Designing an antibody Fv against a YdhG-like protein

The site on this YdhG-like domain-containing protein from Hyphomonas posed a problem of mixed chemistry. Its strands and loops set greasy side chains among acids and bases, so a binder had to cover the former without mismatching the latter. All structures and changes in binding described here came from computation, not measurement.

Target: MAKSPAQTPDGFMEALDHPRKAEAQALRDIVRASGPHLVESLKWNAPSYALGADHLLTFNFADKKSVRLIFHCGTRRKETVGAPPFMEDTTDLLEWASDIRAIATFRNADDLVHAGPLLPGLIGEWITASRAG

Starting Fv: VH: QVQLVQSGSELKKPGASVKVSCKASGYTFTDHAINWVRQAPGQGLEWMGWIKTDIDEPTYAQGFTGRFVFSLDTSVSTAYLQISSLKAEDTAVYYCARDLEEDPGSPYPTGYMDVWGQGTTVTVSS VL: DIQMTQSPSTLSASVGDRVTITCRASQSVYDDLAWYQQKPGKAPKLLIYKADDLQSGVPSRFSGSGSGTEFTLTISSLQPDDFATYYCQQTFKLPVTFGQGTKLEIK

Structure prediction before any mutation:
């Protein structure tokens, strides 16, 4: 059975009503290129990227002033309140929500120009470090 | 209707144990995590942690990693909070609350609590 | 831990008044903020989530606004049923933390 257009990542992105839509589309292209083995689907009202059953990257469009990319570990790692981040972020793009979850925030095209060269490496390290657990 | 019904109030002596139950109805129990929240007399709300009901995996706030144990019986759609070696400072109302999840089977809870149990008062006195 | 600070601690108002309650986070929580209402002897009730999304069944006189570190709950025209204690709550970073509460009393 085929999903309706609104229930696919492409259809969702075409219908997206967000002031930072151009930035969201550019960021999606970077994510898809950086994690070609991740499966894209819709979760939490946004495109999300999974390795098997574990979602590792998920967009969040709730804030109209920015696009957020949520880095998380699915069920591969146990979340421990108070523990330090499970991996090092040398890009300084991440703000950590717990030891296993972090957020990158993009407010405009200049943020993407800055982050673009860094994101492929960061995403690759995230995928690798998440699997080690 | 979605509902969480907790076990009745308990009066305990220091050193005893208590097990609070939280029975869910009106929804698929394993689609939503269960949060536990404490409210000491005259105080605000304190998050104790949550349990992912689909994989039986608890997460505890610091301060709740020892004497407090979250558990499940999915066959009767029930979550449990067990407190061992009770202390006077454990006197509080204990709430279970369903995590608001936008997509069933999410790998982690949202932390928003859309349905609450009525609360269980645990009183610890000598 | 992210500290959530509400103001005022106590608010006196009359039926029909417009009231606002503020909540400040010690660091950005983006839009990951909820508001709860609690009446004496009862469990909290979710009013607002994601800073400004109204929970089903909550009257439209309740609204939320804000992002980052500053948030506001507004009741546009107080009703007798609205006298209660209100809590904000962030869920951006573990541990989940609540504000200390704002008691809304009849004047």
């Amino acid at each position: 059975m085929a999903k309706s257009p609104a229930q696919t990542p492409d259809g969702f992105m075409e219908a997206l009503d967000h002031p930072r839509k151009a930035e969201a589309q550019a960021l999606r292209d970077i994510v898809r290129a950086s994690g070609p083995h991740l499966v894209e689907s819709l979760k939490w009202n946004a495109p999300s990227y999974a390795l098997g059953a574990d979602h590792l990257l998920t967009f969040n469009f709730a804030d109209k002033k920015s696009v957020r990319l949520i880095f998380h570990c699915g069920t591969r790692r146990k979340e421990t309140v108070g523990a330090p981040p499970f991996m090092e972020d040398t890009t300084d793009l991440l703000e950590w929500a717990s030891d296993i979850r972090a957020i990158a925030t993009f407010r405009n095209a200049d943020d993407l120009v800055h982050a673009g060269p860094l994101l492929p490496g960061l995403i690759g390290e995230w995928i690798t470090a998440s699997r080690a657990g | 209707q979605v509902q969480l019904v907790q076990s009745g109030s308990e009066l305990k002596k220091p050193g005893a144990s208590v097990k609070v139950s939280c029975k869910a109805s009106g929804y698929t129990f394993t689609d939503h995590a269960i949060n536990w929240v404490r409210q000491a007399p005259g105080q605000g709300l304190e998050w104790m942690g949550w349990i992912k009901t689909d994989i039986d995996e608890p997460t505890y706030a610091q301060g709740f990693t020892g004497r407090f144990v979250f558990s499940l019986d999915t066959s009767v759609s029930t979550a449990y909070l067990q407190i061992s070696s009770l202390k006077a400072e454990d006197t509080a109302v204990y709430y279970c609350a369903r995590d608001l999840e936008e997509d069933p089977g999410s790998p982690y809870p949202t932390g928003y609590m859309d349905v609450w149990g009525q609360g269980t008062t645990v009183t610890v006195s000598s | 831990d992210i500290q959530m600070t509400q103001s005022p601690s106590t608010l006196s108002a009359s039926v029909g008044d417009r009231v606002t309650i503020t909540c400040r986070a010690s660091q950005s929580v983006y839009d990951d903020l909820a508001w709860y209402q609690q009446k004496p002897g009862k469990a909290p009730k979710l009013l607002i989530y994601k800073a400004d999304d109204l929970q089903s069944g909550v009257p439209s006189r309740f609204s939320g606004s804000g992002s980052g570190t500053e948030f506001t709950l507004t009741i546009s025209s107080l009703q007798p049923d609205d006298f209660a204690t209100y809590y904000c709550q962030q869920t951006f970073k573990l541990p989940v933390t609540f504000g200390q509460g704002t008691k809304l009393e009849i004047k």

Numbering runs sequentially along each chain. Binder residues are labelled heavy or light, and all others are the target's.

1. Heavy Pro107→Ala trimmed a CDR-H3 residue that lay against Trp44 and Gly74. Predicted binding deteriorated. Alanine still reached Trp44 but not Gly74, and neighbouring heavy Ser106 lost its hold on Trp44. The proline ring probably both filled space and braced the loop.

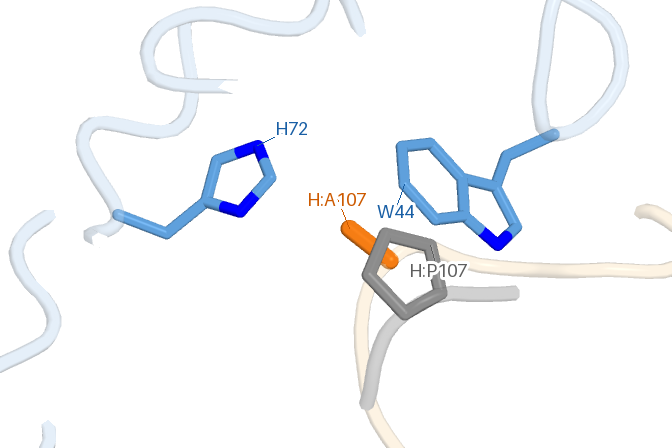
Heavy Pro107→Ala near Trp44 and His72, with the old side chain gray, the new one orange and target residues blue. Dashes in these pictures mark polar contacts in a single prediction; only those that persist from model to model count as bonds in the text.

2. Light Pro95→Leu replaced a CDR-L3 residue resting on Val81. With this edit, the Fv was predicted to bind far more loosely. No reliable pose emerged. Leucine is hydrophobic too, so the loop may have depended on proline's backbone constraint.

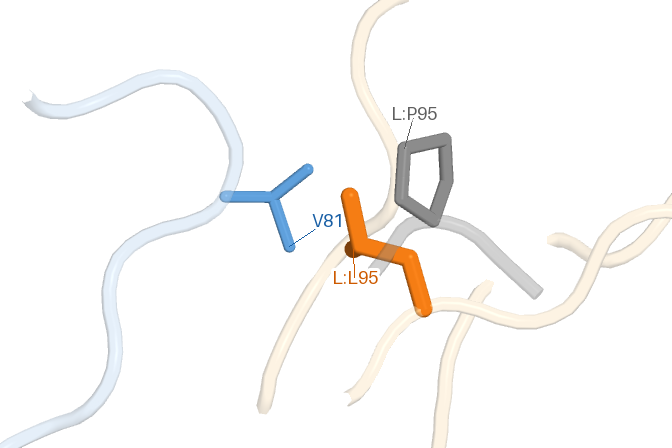
Light Pro95→Leu beside Val81, overlaid on the earlier pose.

3. Light Lys93→Ile altered the CDR-L3 residue lying against Ala97. Computed binding strength seemed much lower than for the working design. The complex could not be modelled with confidence, and losing such a modest contact hardly explained why.

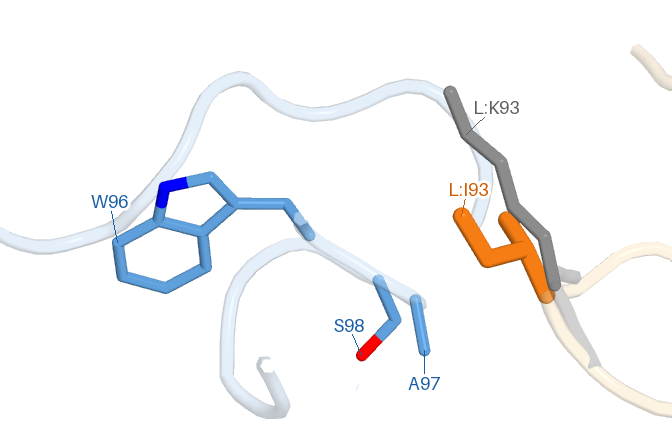
Light Lys93→Ile near Trp96, Ala97 and Ser98, overlaid on the earlier pose.

4. Heavy Pro104→Leu changed a CDR-H3 residue that only grazed Lys43. Predicted binding improved, and this variant became the working design. Leucine settled against Ala62, heavy Pro107 gained Ile70 and His72, and heavy Tyr108 gained Ile70. Heavy Asp103 gave up its salt bridge to Lys43, and heavy Ser106 its grip on Trp44. Removing the ring apparently let the loop trade polar contacts for packing against the strands.

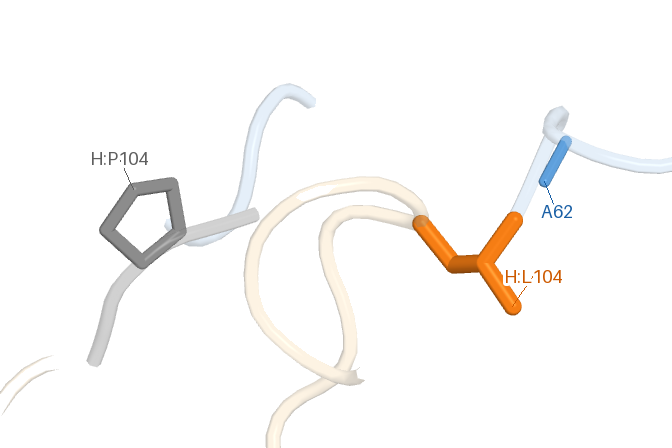
Heavy Pro104→Leu beside Ala62.

5. Heavy Tyr108→Leu, light Lys93→Asn and light Pro95→Val changed residues that had touched Ile70 and Arg101, Ala97, and Val81, respectively. The Fv was then expected to bind far more loosely. No dependable pose was found. Blame could not be divided, although both light positions had already proved sensitive alone.

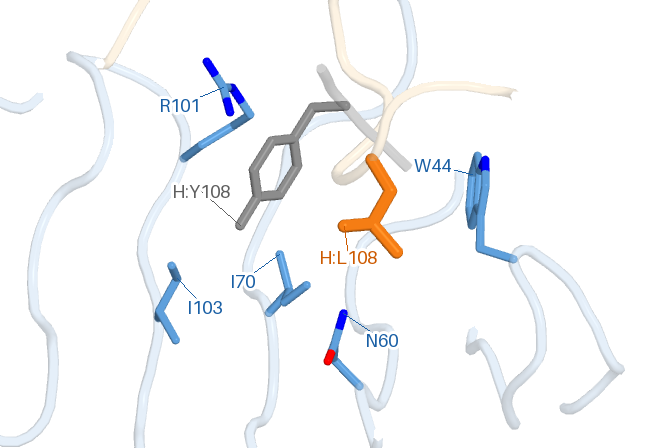
Heavy Tyr108→Leu amid Trp44, Asn60, Ile70, Arg101 and Ile103.

6. Heavy Leu104→Ile, heavy Gly105→Ser and light Phe92→Tyr came together. The leucine had rested on Ala62, the glycine had skimmed Trp44, Asn45 and Asn60, and the phenylalanine had leaned on Glu95. Modelled binding strength seemed far below the working design's. Serine hydrogen-bonded to Asn60 and tyrosine to Glu95, but isoleucine left Ala62, heavy Tyr108 exchanged Ile70 for His72, and light Leu94 lost Ser98. The new hydrogen bonds apparently could not repay the disturbed packing.

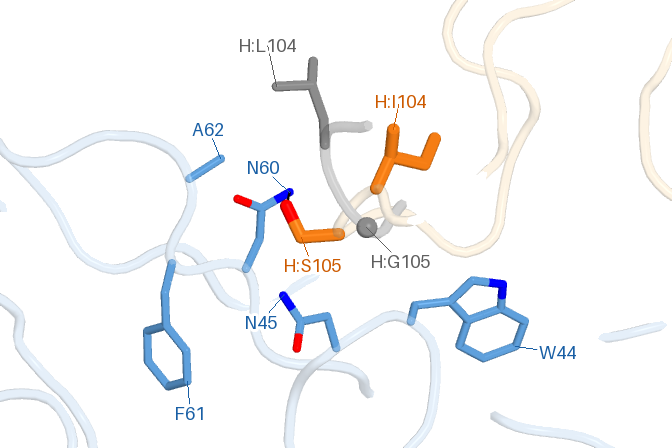
Heavy Gly105→Ser and Leu104→Ile near Trp44, Asn45, Asn60 and Ala62.

7. Heavy Pro58→Ala, in CDR-H2 and without lasting target contact, joined heavy Tyr108→Phe, on Ile70 and Arg101, and light Asp32→Glu, at a CDR-L1 salt bridge to Arg68. Predicted binding deteriorated. Alanine made no contact and phenylalanine kept the tyrosine's partners, but glutamate scarcely met Arg68. The longer acid was the likeliest culprit, suggesting that reach mattered as well as charge.

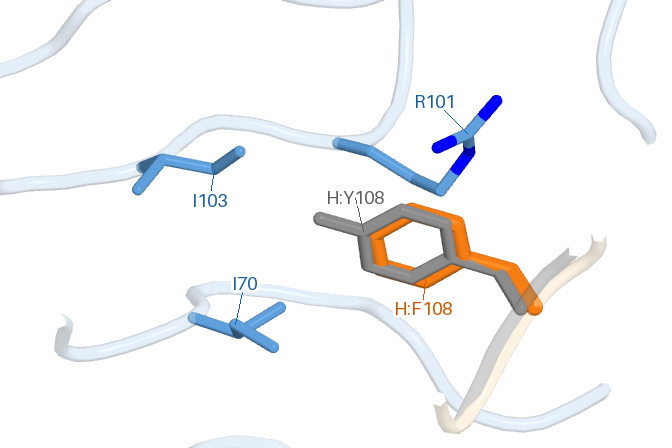
Heavy Tyr108→Phe near Ile70, Arg101 and Ile103.

8. Light Tyr30→Glu and light Asp32→Lys replaced CDR-L1 residues that had, respectively, packed and hydrogen-bonded with Glu95 and paired with Arg68. With these edits, the Fv was predicted to bind far more loosely. Glutamate now faced Glu95 and lysine faced Arg68, so attraction had presumably become repulsion at both positions.

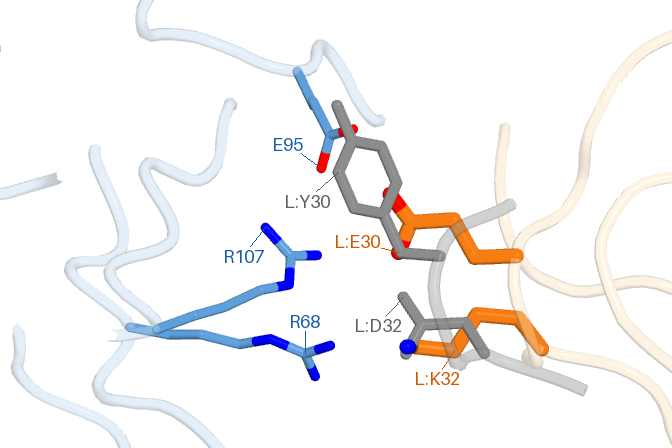
Light Tyr30→Glu and Asp32→Lys near Arg68, Glu95 and Arg107.

9. Heavy Ser106→Val, heavy Tyr108→Asp and light Phe92→Pro altered a serine brushing Trp44 and Asn60, the ring on Ile70 and Arg101, and the ring on Glu95. Computed binding strength seemed much lower than before. No convincing pose remained. Removing aromatic surface from both chains was a plausible cause, though no edit was isolated.

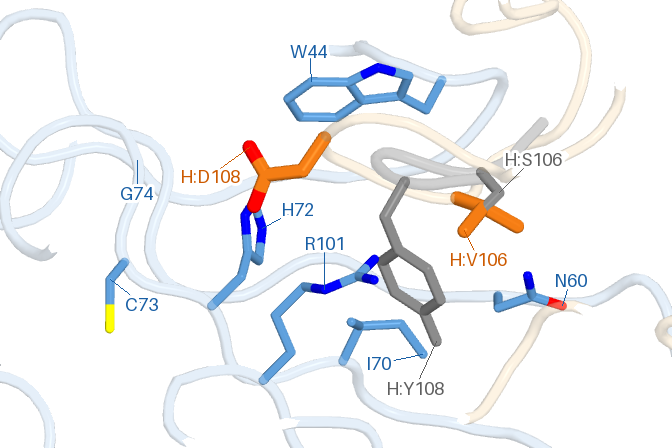
Heavy Tyr108→Asp and Ser106→Val near Trp44, Asn60, Ile70, His72 and Arg101.

10. Heavy Glu102→Asp shortened a CDR-H3 residue by then without steady contact, while light Asp31→Ser removed a CDR-L1 acid that paired with Arg107 but sat close to Asp63. Predicted binding improved, and both edits were kept. Heavy Asp102 stayed unengaged, whereas the serine hydrogen-bonded to Asp63. Light Ser67, in the framework, bonded to Lys65, and heavy Tyr108 shifted from Ile70 to His72. Relieving the repulsion probably outweighed the lost salt bridge, though the heavy edit may have contributed.

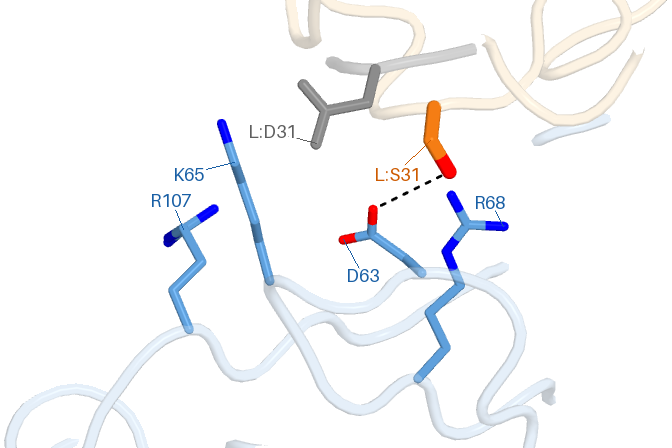
Light Asp31→Ser among Asp63, Lys65, Arg68 and Arg107.

11. Heavy Asp103→Ser, light Val29→Ile and light Thr91→Val changed residues in CDR-H3, CDR-L1 and CDR-L3 that had no persistent target contact. The Fv was then expected to bind more tightly, and all three were carried forward. None of the replacements engaged the target either, so contacts did not explain the gain. Better internal support for the loops was one possibility.

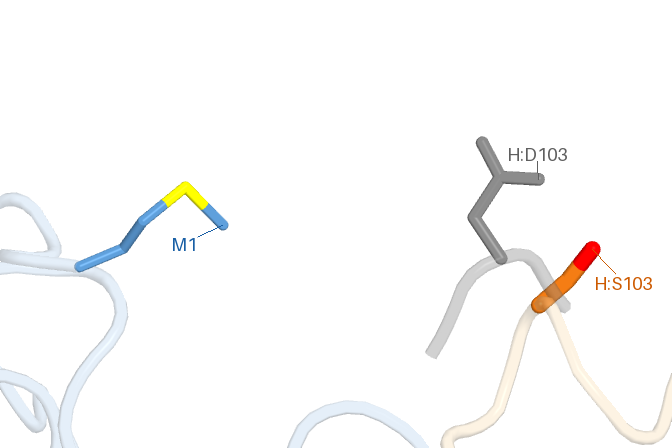
Heavy Asp103→Ser, shown with Met1 of the target.

12. Light Tyr30→Ala removed a ring that covered Glu95 and Thr105 and hydrogen-bonded to Glu95. Modelled binding strength seemed lower than for the working design. Alanine merely brushed Arg68. In CDR-L2, light Lys50 left Ala62, and light Asp52 and Asp53 lost their salt bridges to Lys64. The tyrosine probably helped seat this whole side of the light chain.

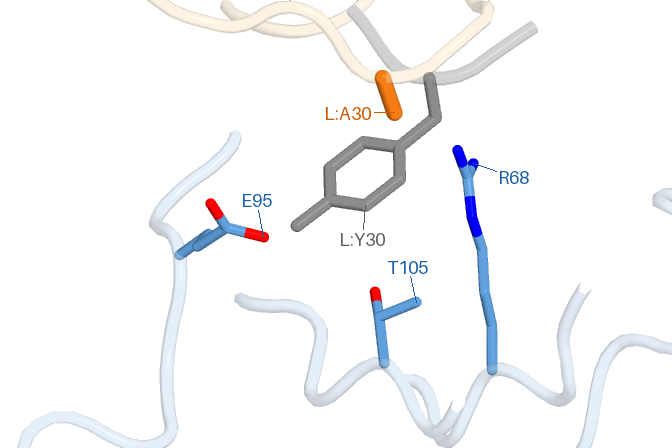
Light Tyr30→Ala near Arg68, Glu95 and Thr105.

13. Heavy Asp102→Thr changed an unengaged residue, and heavy Gly105→Leu one whose backbone now hydrogen-bonded to Asn60. Predicted binding deteriorated. Threonine found no partner, and leucine lost that bond, only skimming Trp44 and Asn45. Light-chain contacts with Ala62, Asp63 and Lys64 also fell away. Together with the earlier serine variant, this hinted that glycine suited the turn, although neither substitution was tested alone.

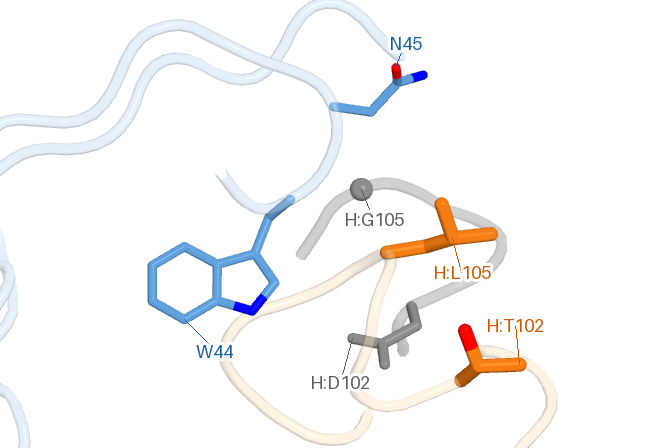
Heavy Gly105→Leu and Asp102→Thr near Trp44 and Asn45.

14. Heavy Ser106→Ile, light Asp53→Lys and light Leu94→Ile were combined. The serine had grazed Trp44 and Asn60, and the aspartate had paired with Lys64. The leucine, in CDR-L3, had nestled against Glu79, Val81 and Ser98, with a backbone-to-backbone hydrogen bond to Ala97. With these edits, the Fv was predicted to bind far more loosely. Both isoleucines kept their predecessors' contacts, but the lysine found no partner, light Asp52 also lost Lys64, and heavy Tyr108 left His72. Charge reversal beside Lys64 was the most likely cause.

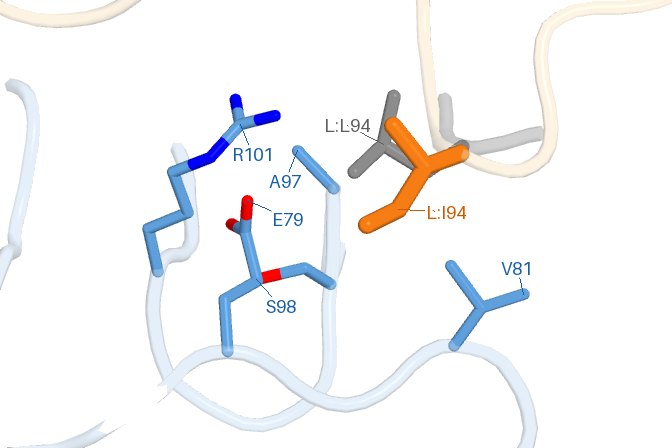
Light Leu94→Ile among Glu79, Val81, Ala97, Ser98 and Arg101.

15. Heavy Tyr108→Gly, light Asp52→Ser and light Pro95→Leu replaced the partners of His72 and Arg101, of Lys64, and of Val81, respectively. Computed binding strength seemed far below the working design's. The Fv shifted: glycine hardly reached Arg101, serine made no steady contact, and light Tyr30 left Glu95 and Thr105. The leucine still touched Val81, so its earlier cost probably involved more than that contact. Several anchors had changed at once, and none could be singled out.

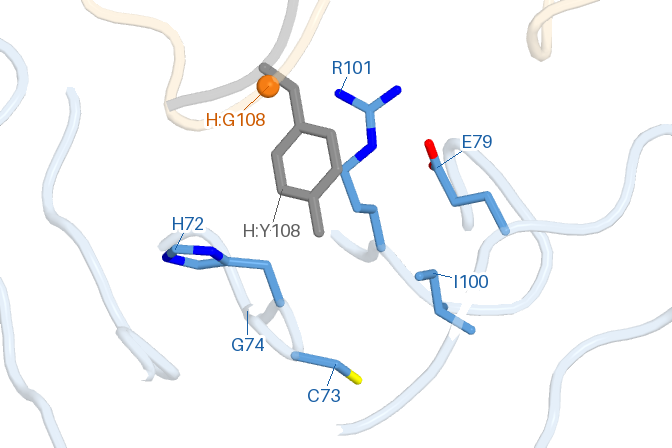
Heavy Tyr108→Gly near His72, Gly74, Glu79 and Arg101.

16. Heavy Ser106→Trp, light Lys50→Tyr and light Leu94→Ala changed residues that had brushed Trp44 and Asn60, rested on Ala62, and filled the Glu79, Val81 and Ser98 patch, respectively. Predicted binding deteriorated. Tryptophan spread over Asn60, Ile70 and Ile103, and tyrosine kept Ala62, but alanine retained only the backbone bond to Ala97. Light Ser31 lost Asp63, and light Asp52 lost Lys64. The added aromatic packing apparently did not offset these losses.

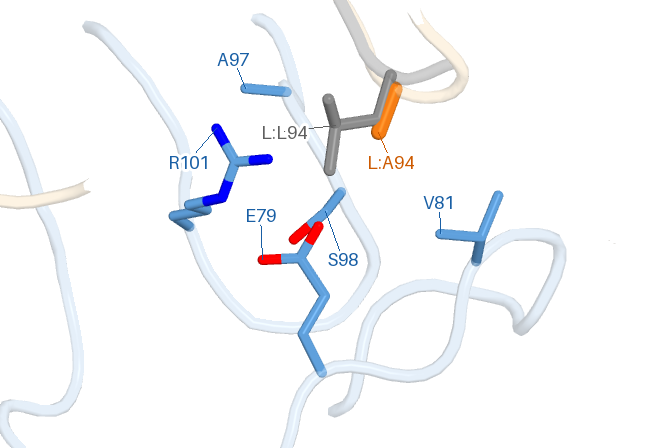
Light Leu94→Ala near Glu79, Val81, Ala97, Ser98 and Arg101.

The best design was variant 11, carrying heavy Glu102→Asp, Asp103→Ser and Pro104→Leu with light Val29→Ile, Asp31→Ser and Thr91→Val. It was predicted to bind far better than the starting Fv, with a confidently modelled interface.

Final Fv: VH: QVQLVQSGSELKKPGASVKVSCKASGYTFTDHAINWVRQAPGQGLEWMGWIKTDIDEPTYAQGFTGRFVFSLDTSVSTAYLQISSLKAEDTAVYYCARDLEDSLGSPYPTGYMDVWGQGTTVTVSS VL: DIQMTQSPSTLSASVGDRVTITCRASQSIYSDLAWYQQKPGKAPKLLIYKADDLQSGVPSRFSGSGSGTEFTLTISSLQPDDFATYYCQQVFKLPVTFGQGTKLEIK

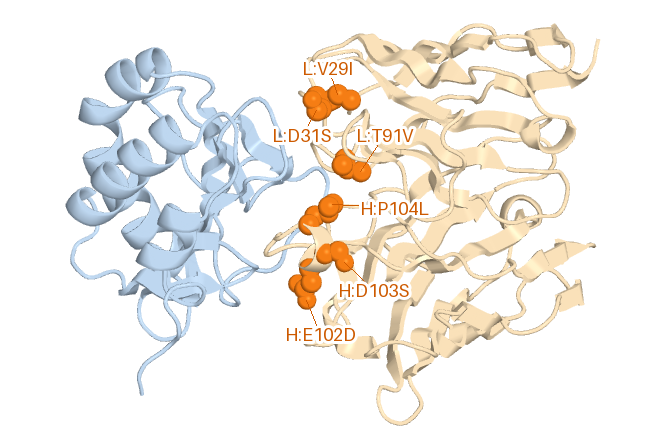
The final complex, with the target pale blue, the binder pale orange and side chains differing from the start as orange spheres.

The predictions favored a CDR-H3 that packed closely, with heavy Pro107 on Trp44, Ile70 and His72 and an aromatic ring at heavy 108 against His72 and Arg101. Leucine was preferred to proline at heavy 104, and glycine at heavy 105 offered its backbone to Asn60. In CDR-L3, they favored keeping light Phe92 on Glu95, light Lys93 on Ala97, a leucine-sized side chain at light 94 and proline at light 95 beside Val81.

On the charged side, they favored light Tyr30 over Glu95 and Thr105, a short acid at light 32 for Arg68, acids at light 52 and 53 for Lys64, and a neutral hydrogen-bonding residue at light 31 beside Asp63. They disfavored placing like charges together, stripping the aromatic anchors, and replacing heavy Pro107, light Lys93 or light Pro95. The evidence was firmest for positions edited alone: heavy 104 and 107, and light 30, 93 and 95.